Substitutions in a minibinder designed against a pyridoxamine 5'-phosphate oxidase N-terminal domain protein

The target is a bacterial protein containing a pyridoxamine 5'-phosphate oxidase N-terminal domain. Its site spans helices, strands and loops, and mixes aromatic and methionine side chains with lysines and arginines.

Target sequence: MVNENPMNHDALSQFANQQYLNLESFKRDGTAVQTPLWFAEDNGTLYVYTMAKAWKVKRIRRNPRVRITPCTMRGKVTGQWVEAEAHIVDGTAAQHGQTLLLQKYGWMKQVGNIFSRLMKRERIVMTINLKT

Starting binder, 78 residues: GFSPAALHILFQNDDLFAAFMAELREEIDVLSGDPDDPDDDEDDIAMAEYLARLADSLFDMYAEYKTNPDFRRYLAAN

Folding the sequences together gives this model.
């Protein structure tokens, strides 16, 4: 049995088998804003999908520091907050994130893609890497 | 608002509800603004607040739909 209290519990493991994370991004005055998101994980990197014009994206462009925790669909925190960095990606990394999210969420993600196209809302992918 | 028939369609499929709420959340974020940011639009902020209340109501009704057969029947019939 793995010791539940090594001094450096694997913060990534709490995101296994989870559908949502709650993302905290920060305003200029340091106030945190929580936004629940779908995510997919691959090799220690989490990928999220969001509208390009969302305020979380503007905050992250200014300050890539974020905190994340698993949560319910409604946003209720179910784990521990961990420090991370978020970065907007394009090209191959964005395509990889889109593929992972499509595999995990299936037609739900495709409905969102179609809706964004109809509403002319551009979507982007961000990577989230935990700070160690 | 939503008609009973539209709510029935939305609530009977858990994946559809999840997809719709994810889209609604993203729209709320786009409209929310930052009151200290000069680019904020008062009409957008008001809409975001309205949509946030709508989202809370939809979550409450979805929970009721899952647990109350009379509510399910009402929505299905109307």
């Amino acid at each position: 049995m793995v010791n539940e209290n090594p001094m450096n519990h694997d913060a990534l493991s709490q995101f296994a088998n989870q559908q949502y994370l709650n993302l905290e991004s920060f305003k200029r005055d340091g106030t945190a804003v929580q936004t629940p998101l779908w995510f997919a994980e691959d090799n220690g990197t989490l990928y999220v999908y969001t509208m390009a014009k969302a305020w979380k994206v503007k905050r992250i462009r200014r300050n890539p520091r974020v905190r994340i925790t698993p949560c319910t669909m409604r946003g209720k925190v179910t784990g521990q907050w961990v420090e991370a960095e978020a970065h907007i990606v394009d090209g191959t990394a964005a395509q990889h994130g889109q593929t992972l999210l499509l595999q995990k969420y299936g037609w739900m993600k495709q409905v969102g893609n179609i809706f964004s196209r109809l509403m002319k809302r551009e979507r982007i992918v961000m990577t989230i890497n935990l700070k160690t | 608002g939503f008609s009973p028939a539209a709510l029935h369609i939305l609530f009977q499929n858990d994946d559809l509800f999840a997809a719709f709420m994810a889209e609604l959340r993203e729209e709320i974020d786009v409209l929310s603004g930052d009151p200290d940011d000069p680019d904020d639009d008062e009409d957008d902020i008001a809409m975001a607040e309205y949509l946030a209340r709508l989202a809370d109501s939809l979550f409450d009704m979805y929970a009721e739909y899952k647990t109350n057969p009379d509510f399910r029947r009402y929505l299905a019939a109307n």

All structures and binding outcomes described here are computed predictions, not measurements. The binder meets the target mainly through its second helix, the following loop and its third helix. Substitutions are always in the binder, and each variant is compared with the parent sequence, the best design up to that point.

As for R25F/D34N, the binder is predicted to end up binding about as well as before. Binder R25, in the second helix, rests against target P36 and R74 and hydrogen-bonds to the backbone of M73 and R74, whereas phenylalanine only grazes P36 and M73. In the loop, N34 keeps the aspartate's contact with target W55 but loses K27. Binder D36 also ceases to crowd the like-charged target D29, which may offset these losses. The parent sequence is kept.

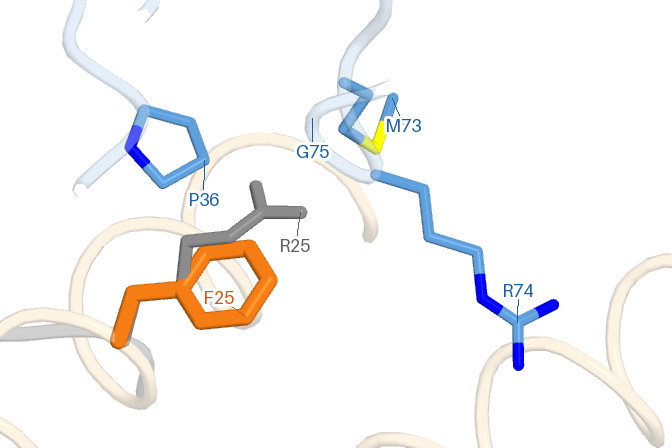
R25F near target P36, M73, R74 and G75, with the old side chain in gray, the new one in orange and target residues in blue. Each close-up shows one of several predicted models, with close polar atoms joined by dashes; the discussion ignores those that don't recur across predictions.

With E23Y/V30I, the modelled binder appears to bind the target less tightly. Both positions lie in the second helix. Tyrosine gives up the salt bridge from E23 to target R123 and lies against M51, F115 and M119. Isoleucine keeps the backbone hydrogen bond to target W55 but trades A54 for R121. Extra bulk may fit poorly at either position, though the effects cannot be separated, and neither substitution is retained.

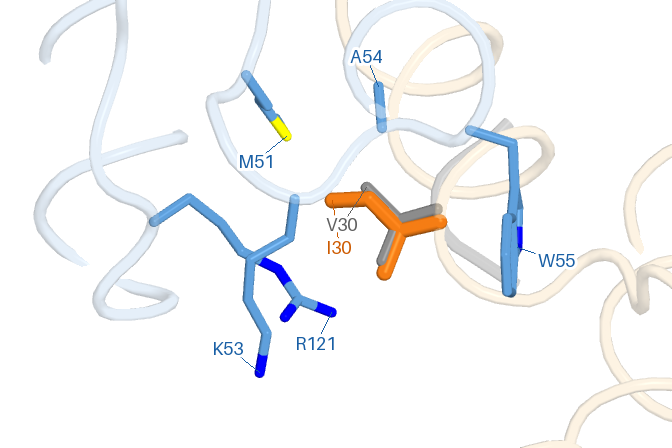
V30I beside target M51, K53, A54, W55 and R121.

The second-helix substitution D15E in the binder is predicted to leave binding to the target as is. Aspartate contacts target W107 and M108, and the longer glutamate only W107. The contact with M108 thus seems to matter little, and the parent sequence stands.

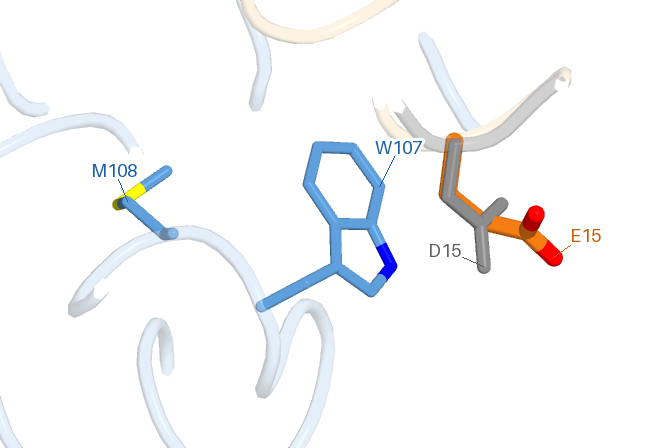
D15E beside target W107 and M108.

The F20Y variant is expected to bind about as strongly as the parent sequence. Binder F20, in the second helix, has no persistent target contact, while tyrosine reaches target F115. Binder A19 gains target W107 and binder D15 loses M108. These changes bring no evident net benefit, and F20 stays.

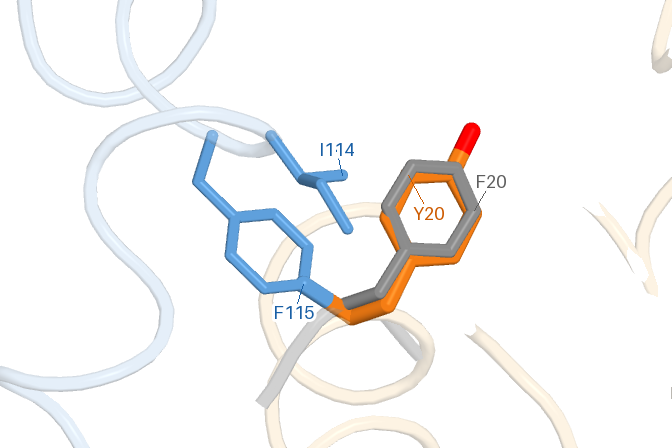
F20Y beside target I114 and F115.

As for A6E, the binder ends up binding far worse in the prediction. Binder A6 lies in the first helix and has no regular contact with the target, and the variant cannot be placed on the target with confidence. The contacts offer no explanation, although a larger, charged side chain might disturb the binder's own fold. Alanine is retained.

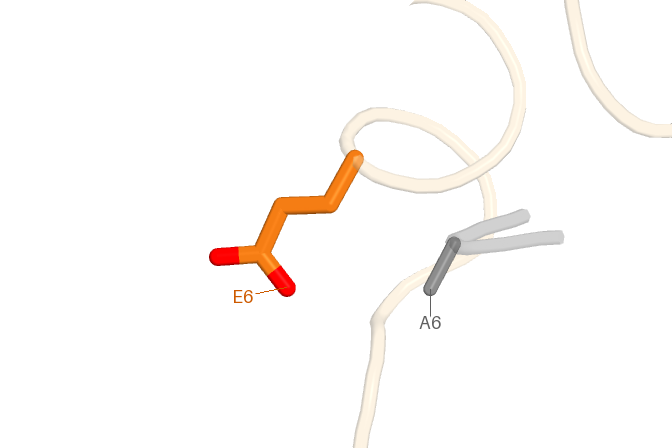
A6E, with no target residue close enough to be drawn.

With D60E, the binder is predicted to bind the target less tightly. Binder D60, in the third helix, forms a salt bridge with target R74. Glutamate carries the same charge but hardly reaches that arginine, and the backbone hydrogen bond between binder D56 and R74 disappears too. Placement of the carboxylate seems to matter, so charge alone is not enough. D60 stays.

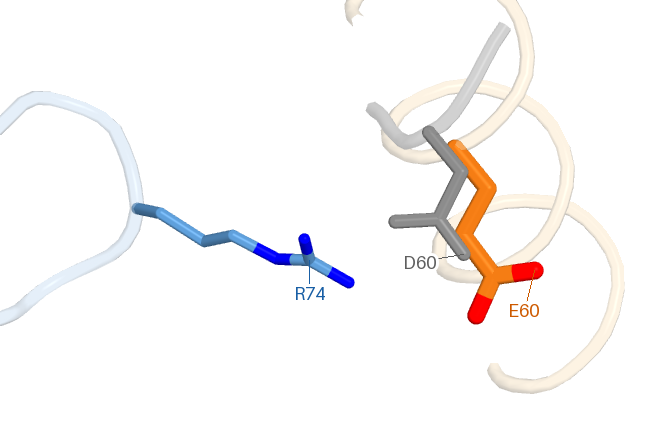
D60E beside target R74.

The double substitution A19G/V30M in the binder's second helix greatly weakens predicted binding. A19 sits against target M108 and V111, whereas glycine only brushes W38, W107 and V111. M30 loses valine's contact with target A54 and its backbone hydrogen bond to W55. New salt bridges from binder D34 and D36 to target K58 and R62 do not compensate. Glycine also tends to destabilize helices, but either substitution could be responsible, and both are discarded.

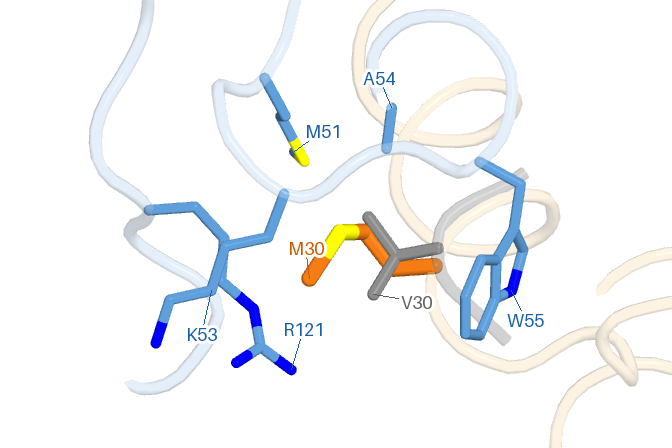
V30M beside target M51, K53, A54, W55 and R121.

The F17I variant probably binds less strongly, according to the prediction. The ring of binder F17, in the second helix, lies against target M73, a favorable pairing of an aromatic group with methionine. The shorter, branched isoleucine makes no lasting target contact, which likely explains the loss. F17 stays.

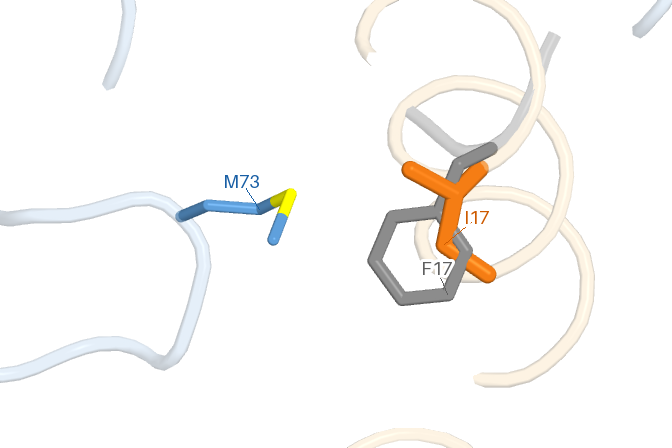
F17I beside target M73.

As for A22Q, the binder is computed to end up binding better. Binder A22, in the second helix, touches target W38. Glutamine preserves this contact and extends its amide to hydrogen-bond with the backbone of target P36, the likeliest source of the gain. Elsewhere, binder D37 gains a salt bridge with target K58, while binder R25 lets go of R74. This variant becomes the parent sequence.

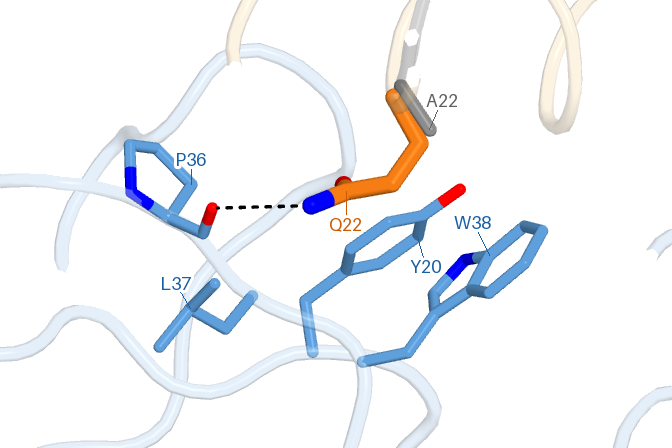
A22Q beside target Y20, P36, L37 and W38.

With E26Q/D36A, the modelled binder appears to bind the target far less tightly. Binder E26, in the second helix, hydrogen-bonds to target T50 and the M51 backbone and forms a salt bridge with K56. Glutamine stays against T50 and M51 and keeps the backbone bond, but loses the T50 bond and the salt bridge. In the loop, alanine removes the contact of binder D36 with target R28. Neutralizing E26 is a plausible cause, though it is not tested alone. Neither substitution is kept.

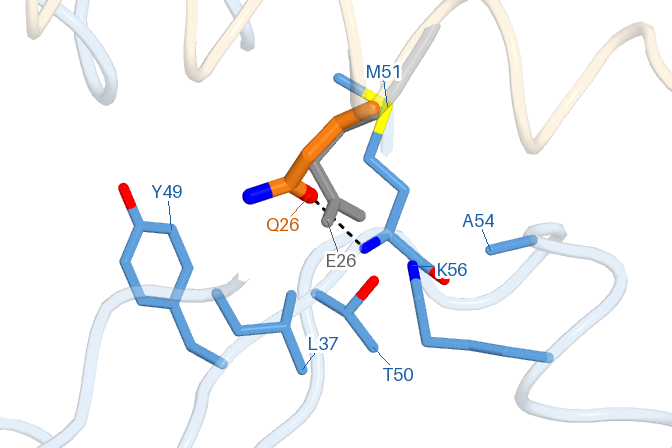
E26Q beside target L37, Y49, T50, M51, A54 and K56.

The second-helix substitution A18P in the binder leaves predicted binding essentially unchanged. Alanine contacts target M73, and proline adds M108, while the salt bridge from binder D37 to target K58 lapses. Proline often disrupts helices but seems tolerated here. It is not carried forward.

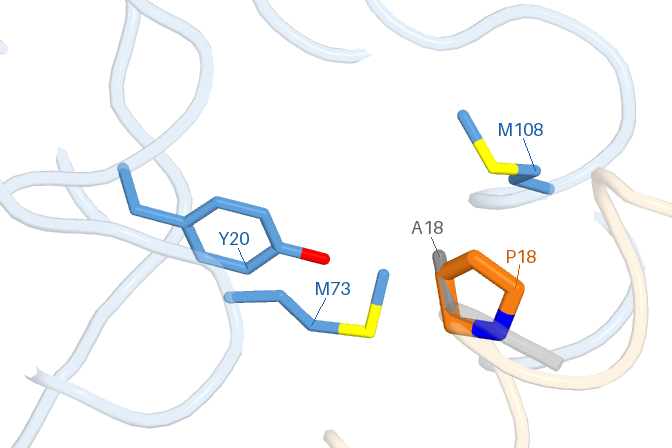
A18P beside target Y20, M73 and M108.

The E42P variant is expected to bind as strongly as the parent sequence. Neither residue at this third-helix position engages the target consistently. The bridge from binder D37 to target K58 is again lost without evident cost, suggesting that it contributes little. E42 stays.

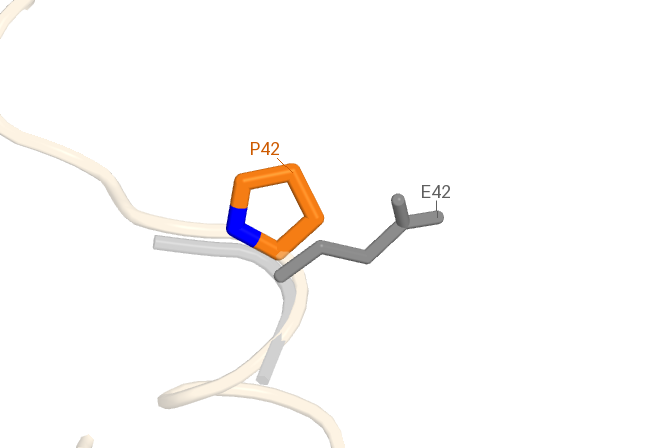
E42P, with no target residue near enough to be shown.

As for F59L, the binder is predicted to end up binding far worse. In the third helix, leucine contacts target M73 and R74 just as phenylalanine does, but binder D56 loses both its salt bridge and its backbone hydrogen bond with R74. The flat aromatic ring may hold the arginine in position for the nearby aspartate in a way that leucine cannot. F59 is retained.

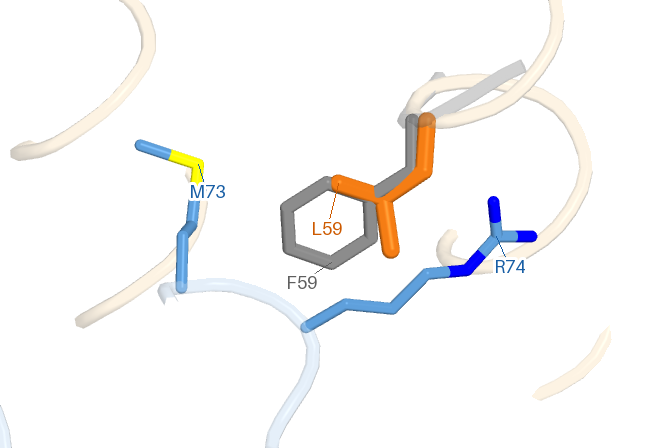
F59L beside target M73 and R74.

With D60A, the binder is computed to bind the target less tightly. Alanine cannot form the salt bridge with target R74, and the backbone hydrogen bond of binder D56 is lost, as with D60E. New contacts from binder L16 and D36 to target W107 and R28 do not make up for this. Both replacements point to a need for aspartate's charge and reach together, and D60 remains.

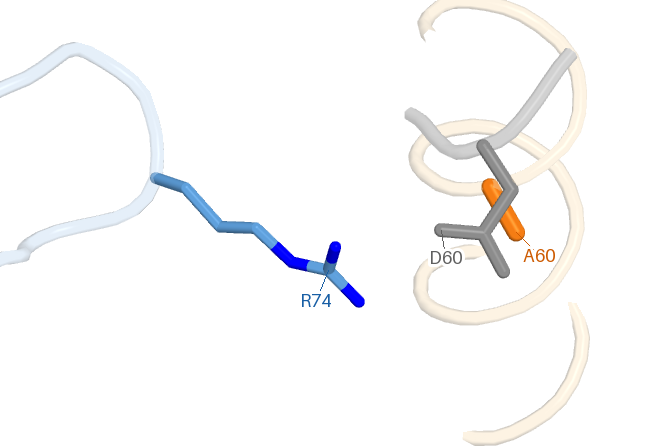
D60A beside target R74.

The second-helix substitution E23A in the binder strengthens predicted binding to the target. Alanine still touches target F115 but gives up G112 and the salt bridge with R123. Meanwhile, binder D29 gains a backbone-to-backbone hydrogen bond with target W55, closer contact with K56 and a salt bridge with R59. A small, helix-favoring residue may let the helix seat better, which would also fit the poorer result of the variant containing E23Y. E23A joins the parent sequence.

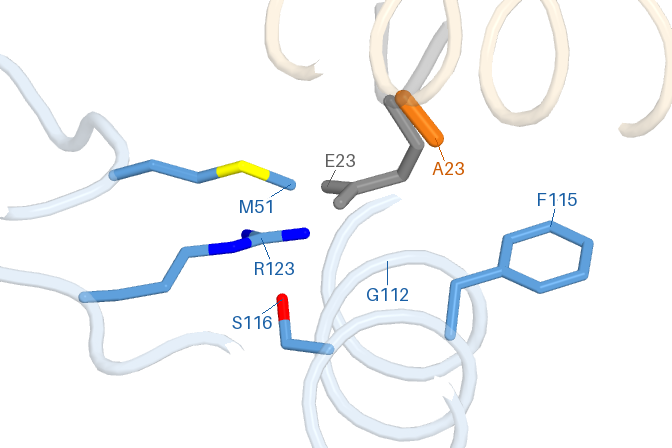
E23A beside target M51, G112, F115, S116 and R123.

The D40S/M47R variant probably binds more strongly, as judged from the model. In the loop, serine only skims target W55, as aspartate did, and third-helix position 47 has no sustained contact as either residue. Binder S32 gains a backbone hydrogen bond with target W55 and binder D39 reaches K58, while binder D29 loses its bridge to R59. The benefit seems indirect, perhaps through a resettling of the acidic loop, and cannot be assigned to either substitution. Both are carried forward.

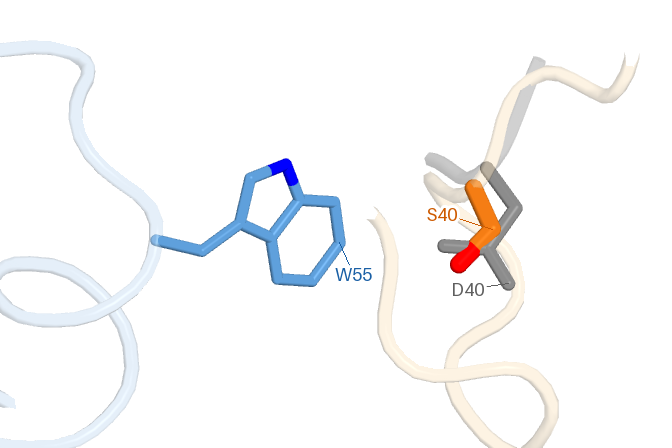
D40S beside target W55.

The best design overall is A22Q/E23A/D40S/M47R, which has a confidently modelled interface and is predicted to bind far better than the starting binder.

Final binder: GFSPAALHILFQNDDLFAAFMQALREEIDVLSGDPDDPDSDEDDIARAEYLARLADSLFDMYAEYKTNPDFRRYLAAN

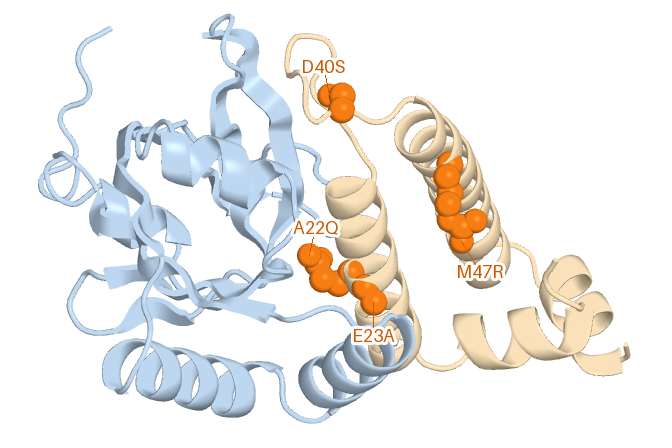
The final complex, with the target in pale blue, the binder in pale orange and side chains that differ from the start as orange spheres.

Around target M73 and R74, the predictions favor aromatic rings at binder positions 17 and 59 and aspartate at 60, alongside D56. In the second helix, they favor glutamine at 22 to reach the backbone of target P36, and a small residue at 23 against target F115. Evidence from double substitutions alone supports keeping binder A19 against target M108 and V111, E26 facing target T50 and K56, and V30 beside target A54 and W55. The binder's acidic loop complements the basic residues around target W55, although not every salt bridge helps. Binder positions 15, 18, 20 and 42 tolerate the changes tried. The predictions disfavor replacing F17 or F59 with aliphatic residues, lengthening or neutralizing D60, and introducing glutamate at binder position 6, even though it lies outside the interface.